Side-chain replacements in a nanobody against MecI

The nanobody covered a largely helical surface of the methicillin resistance regulatory protein MecI, where a polar, charged stretch near the N-terminus lay beside a patch rich in aromatic and aliphatic residues. All structures and outcomes here were computed, and none rests on a binding measurement.

Target sequence: MQKLTNKEEEIMHILWRLKKAFVKEIQAEITEEQPHYNTLSTIVRNLEEKGFVGHNAFGNTHQYYPVVTLEAYSKKYMNTAIDNYFNSSYKNMVSFFAKEEKISAAELREILAMIETSKEAI

Starting nanobody: QVQLVESGGGLVQPGGSLRLSCAASGSIYSINLMGWYRQAPGKQRELVAHILRNGIAIYADSVKGRFTISRDNAKNTVYLQMNSLKPEDTAVYYCNERLFSFGFVTGKLYEQGDSWGQGTQVTVSS

In silico complex, binder last:
């Protein structure tokens, strides 16, 4: 399984949520530093070349879907002990990524705040 | 394909107890926040309680001390023990599951799902 760039990983998380999507639908979900359509289309094709996504043809357009599942991707980047860690505690997950220098202290505080303040009036 | 399956509602006398349960099919690699909401006729849906996979729970003020949320992580099932029930607790109770995934490269958290059950009626009446 090849390593992803930041933008490639963001697109994969969008596709895992949407299940399947055209490039324009993926583009609409990107809120920060949204790529131009042609740039995004190239990135998605790179993901297909890397084996992460496939497509269904709809006339002249492609609807993309993930071939690598979120579960398989997560497992590839974690050992078995870490898999159990994520199942048992969000704090353990966040602490793990802080230790591995995958996340800044500021981003860690944002994640914790978001999780802790997930109360919503409906 | 089975999403959220609620059970345990019914008719109970004031001061009585009920236990609600909800089973979900969430991913073991996602952050999982489960909870209960309720909606009485003519009112907005309101939070009752929610719980993280590690057992941290938050309650609405109106149910503190009377309701207890718990979960069985092996079954991905959440329970709501409702004691000292009052007529004001009469509502349809909905189970909710929120799923998030973590970006190992980006370091960001991504919402993957926000699922609701069909609801179970709880009626507190003499």
């Amino acid at each position: 399984m090849q390593k992803l760039t930041n933008k490639e990983e963001e697109i994969m998380h969008i596709l895992w949520r949407l299940k399947k999507a055209f490039v324009k639908e993926i583009q609409a979900e990107i809120t920060e530093e949204q790529p131009h359509y042609n740039t995004l289309s190239t990135i998605v094709r790179n993901l297909e070349e890397k084996g992460f996504v496939g497509h269904n043809a709809f006339g002249n357009t492609h609807q993309y879907y993930p071939v690598v599942t979120l579960e398989a991707y997560s497992k590839k980047y974690m050992n078995t002990a870490i898999d159990n860690y994520f199942n048992s505690s969000y704090k353990n997950m966040v602490s793990f990524f802080a230790k591995e220098e995958k996340i800044s202290a500021a981003e860690l505080r944002e994640i914790l705040a978001m999780i802790e303040t997930s109360k919503e009036a409906i | 394909q089975v999403q959220l399956v609620e059970s345990g509602g019914g008719l109970v006398q004031p001061g009585g107890s009920l236990r609600l349960s909800c089973a979900a099919s969430g991913s073991i690699y996602s952050i999982n926040l489960m909870g209960w909401y309720r909606q009485a006729p003519g009112k907005q849906r309101e939070l009752v309680a929610h719980i993280l996979r590690n057992g941290i729970a938050i309650y609405a003020d109106s149910v503190k001390g009377r309701f207890t949320i718990s979960r069985d992580n092996a079954k991905n099932t959440v329970y709501l023990q409702m004691n000292s029930l009052k007529p004001e607790d009469t509502a349809v109770y909905y189970c909710n599951e929120r799923l998030f995934s973590f970006g190992f490269v980006t370091g960001k958290l991504y919402e993957q799902g926000d699922s609701w059950g069909q609801g179970t009626q709880v009626t507190v009446s003499s």

Numbering runs sequentially along each chain, without an antibody scheme. Replacements always refer to the binder, and each variant was built on and compared with the best design so far, called the baseline.

At the start, binder CDR3 made most of the contacts, with residues 104 to 106 hydrogen bonding to target E9 and F104 lying against target Y73, S74, Y77, M78 and F97. From CDR1, binder Y29 touched target E71 and S74.

L109I+Q112L left predicted affinity about unchanged and was not kept. Binder Q112 had hydrogen bonded to the backbone of target H13 and R17 and rested against W16, R17 and L70. Leucine cannot form those side-chain bonds and, in a shifted pose, retained only W16. Neither residue at binder position 109 made a lasting contact.

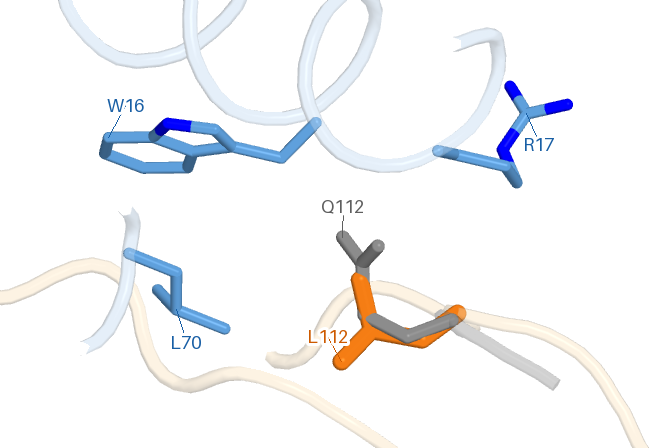
Q112L near target W16, R17 and L70, with the old binder overlaid on the new pose; the old side chain is gray, the new one orange and the target blue. Dashes in these pictures mark polar contacts in a single prediction; some don't hold up in repeat predictions, and the text doesn't count them.

Y110D was strongly disfavored by the calculation. The CDR3 tyrosine had lain against target E10 and H13, and the variant could not be placed reliably. Aspartate probably cost both by removing the ring and by bringing negative charge near E10.

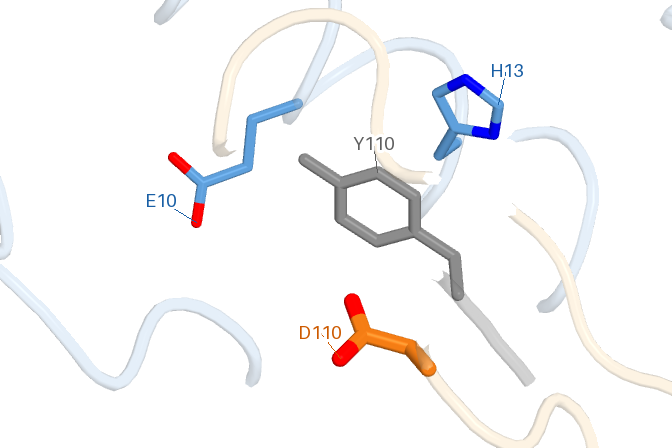
Y110D overlaid on the baseline pose, with target E10 and H13.

K108N made little difference to the calculation, so lysine stayed. Its salt bridge to target E32 disappeared, while the pose moved and binder F104 reached target A81. The bridge was perhaps dispensable, as exposed ion pairs often are.

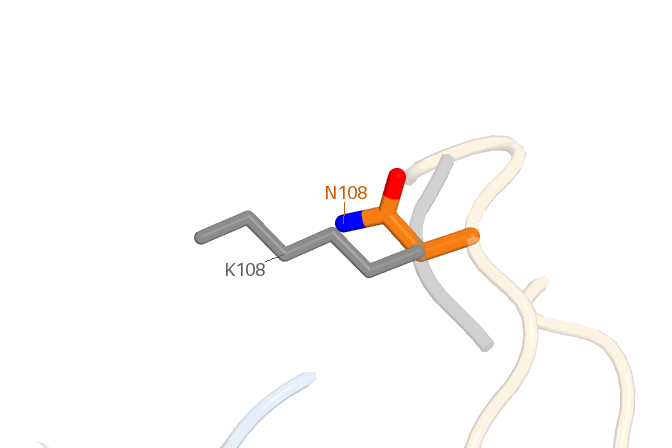
K108N, with the old binder overlaid on the new pose and no target residue close enough to draw.

L109I alone was expected to enhance affinity and became the baseline. Leucine had made no persistent contact, whereas isoleucine met target F96 in an adjusted pose. Its branching near the backbone may have helped set the loop against this aromatic surface. The result also suggested that Q112L had earlier cancelled a benefit.

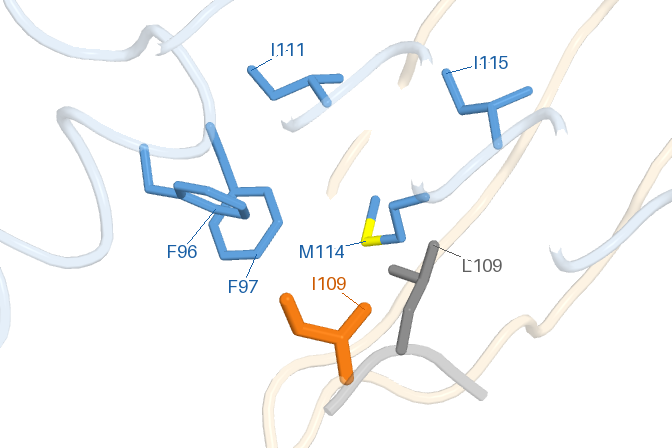
L109I with target F96, F97, I111, M114 and I115.

With I28T, predicted affinity stayed about level, and the replacement was dropped. The pose moved, but neither side chain at this CDR1 position engaged the target consistently.

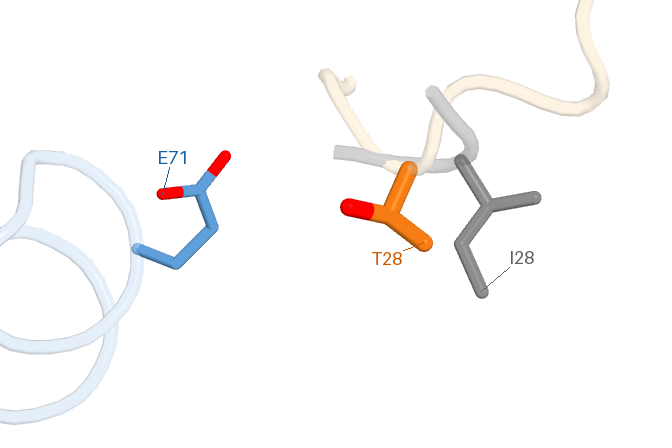
I28T with target E71.

The calculation heavily disfavored R98K+F104Y+T106P, which gave no trustworthy pose. Binder R98 had no regular contact, but F104 lay against target Y73, S74 and Y77, and T106 touched N6 and bonded to E9 through both backbone and side chain. Proline lacks the amide hydrogen and hydroxyl for such bonds, and tyrosine adds a hydroxyl that may have been hard to accommodate. The individual costs could not be separated.

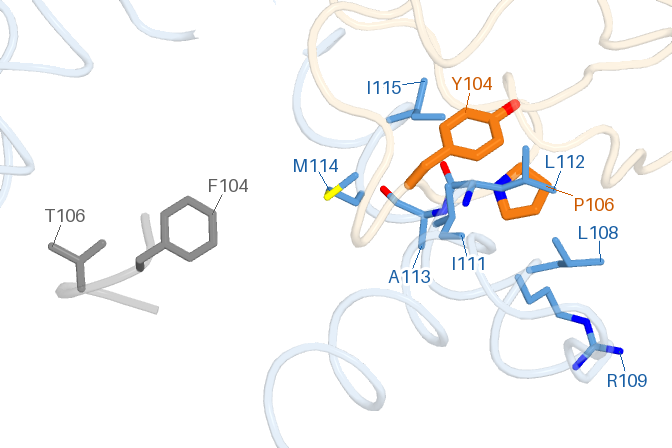
F104Y and T106P overlaid on the baseline pose, with target L108, R109 and I111 through I115.

S30L+F100W+G113S was favored by the calculation, and all three replacements entered the baseline. Binder S30 had only grazed target L70, while leucine settled against it, a natural hydrophobic pairing. The pose shifted, bringing binder Y29 onto target S74 and M78. CDR3 positions 100 and 113 had no stable contacts before or after, so L30 offered the most visible explanation, although it was never tested alone.

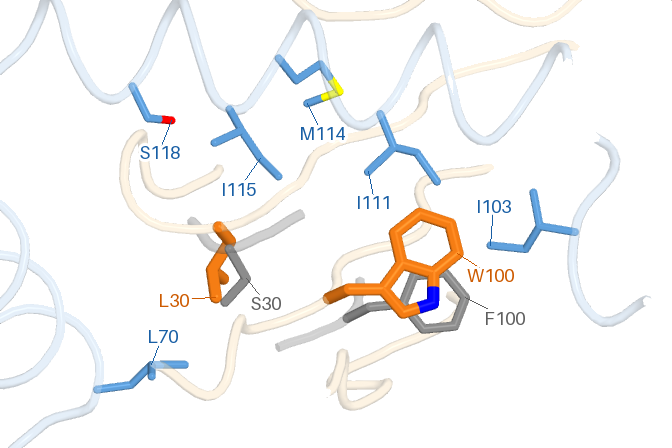
F100W and S30L with target L70, I103, I111, M114, I115 and S118.

L30R+F102S was expected to reduce affinity sharply, and no dependable pose emerged. In the baseline, binder L30 sat on target L70 and F102 on target S89 and M93. Both replacements exchanged nonpolar packing groups for polar ones, and either could have caused the loss.

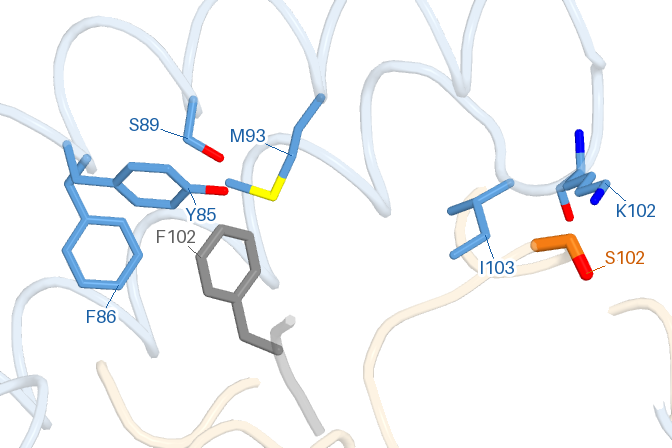
F102S overlaid on the baseline pose, with target Y85, F86, S89, M93, K102 and I103.

For N32D+G107R, the expectation was enhanced affinity, and the pair was carried forward. Binder G107 had made no lasting contact, but arginine lay against target F96, an arrangement suited to its long chain and flat, charged tip. In the altered pose, L52 and I56 of CDR2 also reached target Y90. Binder position 32 had no steady partner with either residue, leaving its share uncertain.

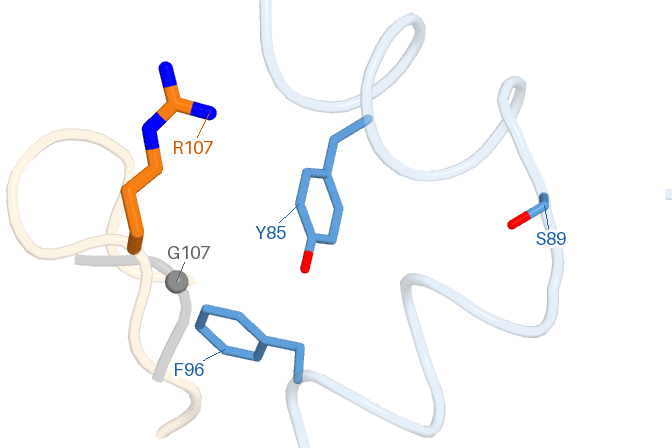
G107R with target Y85, S89 and F96.

Y29R+R107G was disfavored by the calculation. Binder Y29 had spanned target E71, S74, K75 and M78, of which arginine kept only M78. Glycine at 107 merely brushed target F96, and binder L52 left target Y90 as the pose changed. Thinner packing at either edited site could have been responsible.

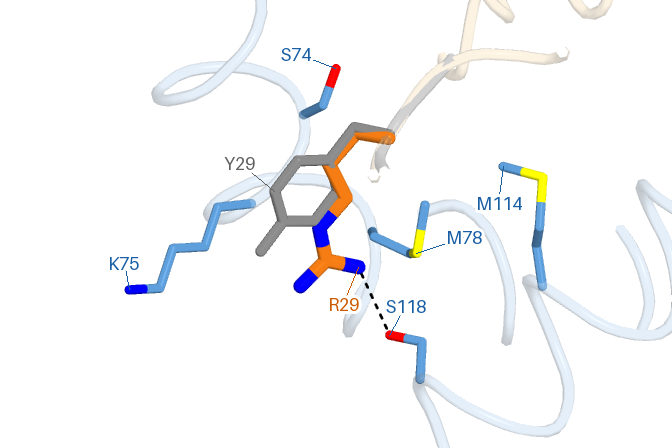
Y29R near target S74, K75, M78, M114 and S118, with the old binder overlaid on the new pose.

Y29F+R107G was expected to reduce affinity. Phenylalanine kept target E71 and S74 and added L70, but lost K75 and M78. Glycine no longer held target F96, and although binder F104 picked up target A81 in the shifted pose, L52 and I56 both left target Y90. The two reversions to glycine were consistent with a useful role for R107, but each also altered Y29.

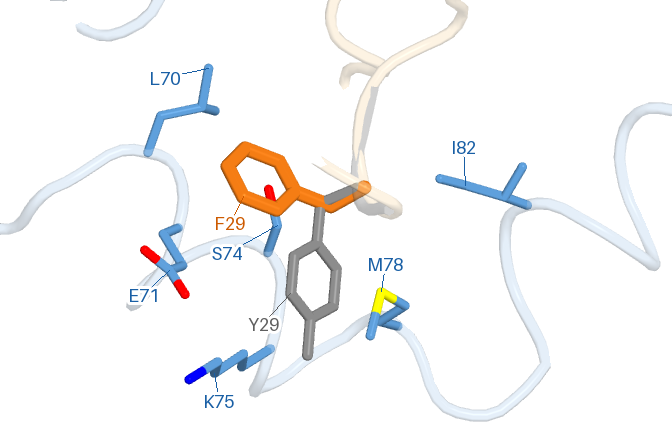
Y29F with target L70, E71, S74, K75, M78 and I82.

A large reduction in affinity was expected from I109D, for which the binding pose was unresolved. By this stage binder I109 rested on target F97. Aspartate is costly to strip of water and was probably a poor partner for that nonpolar ring.

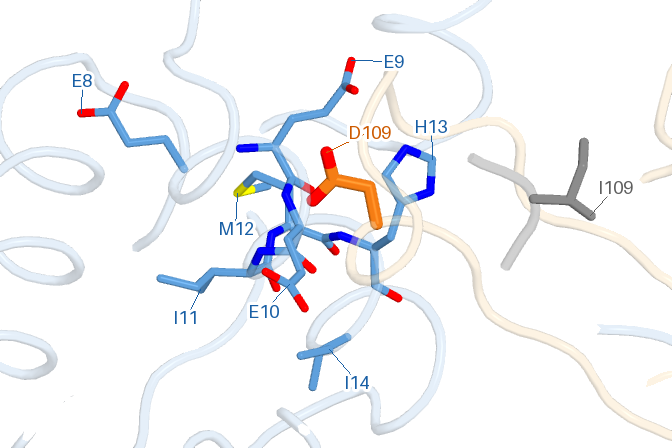
I109D overlaid on the baseline pose, with target E8 through I14.

V105K+R107W was strongly disfavored by the calculation. Lysine preserved valine's contacts with target N6 and E9, including the backbone hydrogen bond, and tryptophan kept target F96 while adding Y85. The pose moved and binder L52 lost target Y90, but the contacts did not account for so large a drop.

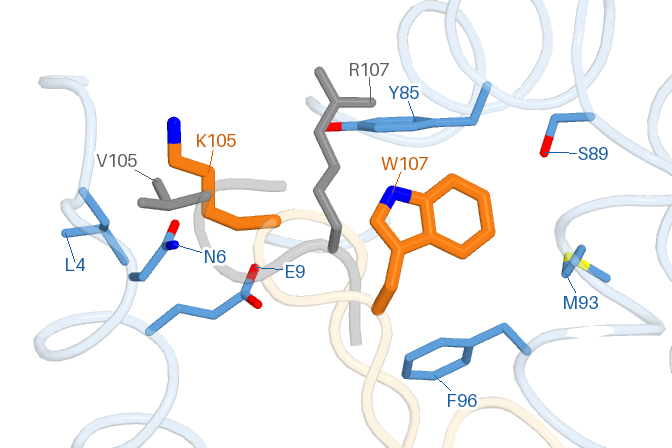
V105K and R107W with target L4, N6, E9, Y85, S89, M93 and F96.

Y29R+Y110S was expected to reduce affinity greatly and yielded no reliable complex. It removed the binder tyrosine on target E71, S74, K75 and M78 together with the one on E10 and H13. Serine is uncharged, so this result fitted a need for the ring at 110, although Y29R confounded the comparison.

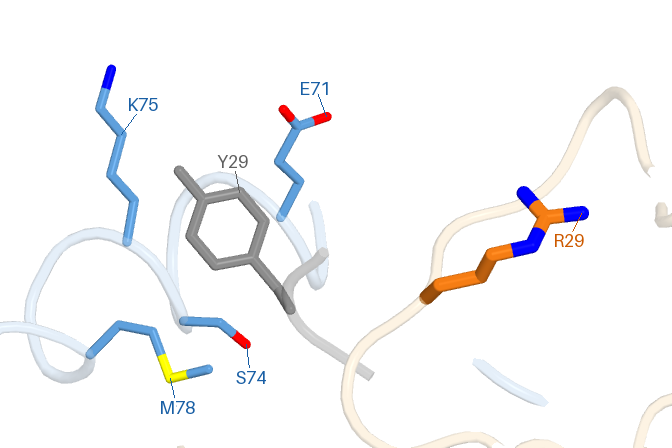
Y29R overlaid on the baseline pose, with target E71, S74, K75 and M78.

G103Q was severely disfavored by the calculation, with the pose left uncertain. Binder G103 had only lightly touched target E9 and H13. There may have been no room for a side chain, or the loop may have needed a backbone bend that glycine adopts easily.

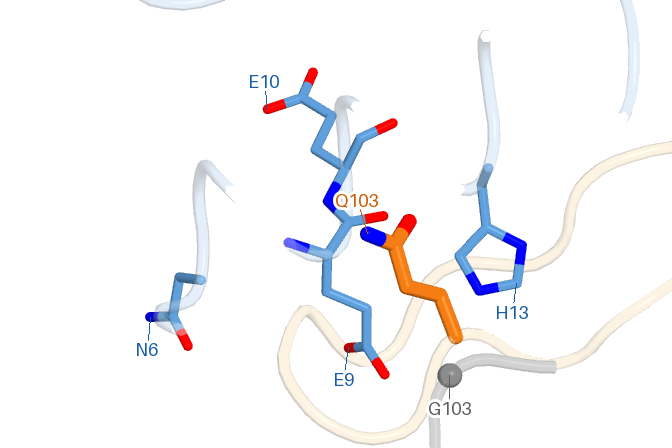
G103Q with target N6, E9, E10 and H13.

W100Q+S101M+Q112E was expected to reduce affinity substantially. Methionine touched target H13 and L70 but lacked serine's hydrogen bond to H13. Glutamate bonded to H13 and kept L70, yet lost R17 and glutamine's bonds to the target backbone, plausibly because a carboxylate cannot donate to carbonyls. Binder position 100 remained without a regular contact. As the pose shifted, binder I28 gained target E71, while Y29 lost E71, S74 and K75. No single replacement could be blamed.

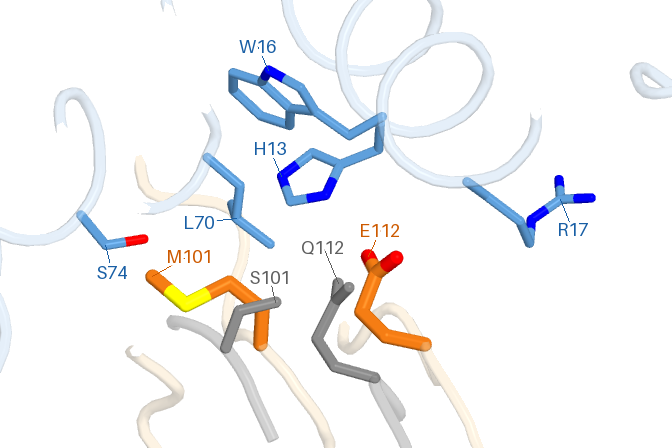
Q112E and S101M with target H13, W16, R17, L70 and S74.

The best design overall carried S30L+N32D+F100W+G107R+L109I+G113S. It was strongly favored over the start by the calculation, and its interface was predicted with confidence.

Final nanobody: QVQLVESGGGLVQPGGSLRLSCAASGSIYLIDLMGWYRQAPGKQRELVAHILRNGIAIYADSVKGRFTISRDNAKNTVYLQMNSLKPEDTAVYYCNERLWSFGFVTRKIYEQSDSWGQGTQVTVSS

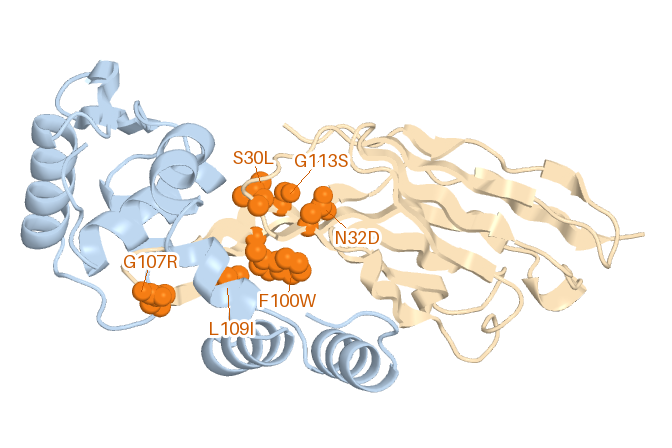
The whole final complex, with the target pale blue, the binder pale orange and side chains that differ from the start as orange spheres.

On the polar side of MecI, the predictions favored a CDR3 with glycine at 103, residues 104 to 106 hydrogen bonding to target E9, and tyrosine at 110 against target E10 and H13. The best design also kept binder S101 bonded to target H13, and Q112 bonded to the backbone of H13 and R17. The salt bridge from binder K108 appeared optional.

On the hydrophobic side, they favored broad packing: binder F104 on target Y73, Y77, M78 and I82, Y29 along the same helix, L30 on target L70, F102 and R107 on target F96, I109 on target F97, and L52 and I56 on target Y90. The evidence was clearest at binder positions 103, 109 and 110, which were changed singly. The predictions argued against aspartate at 109 or 110 and glutamine at 103 and, less directly, against proline at 106, the pairing of K105 with W107, and giving up the side chains at 29, 30, 102 and 107.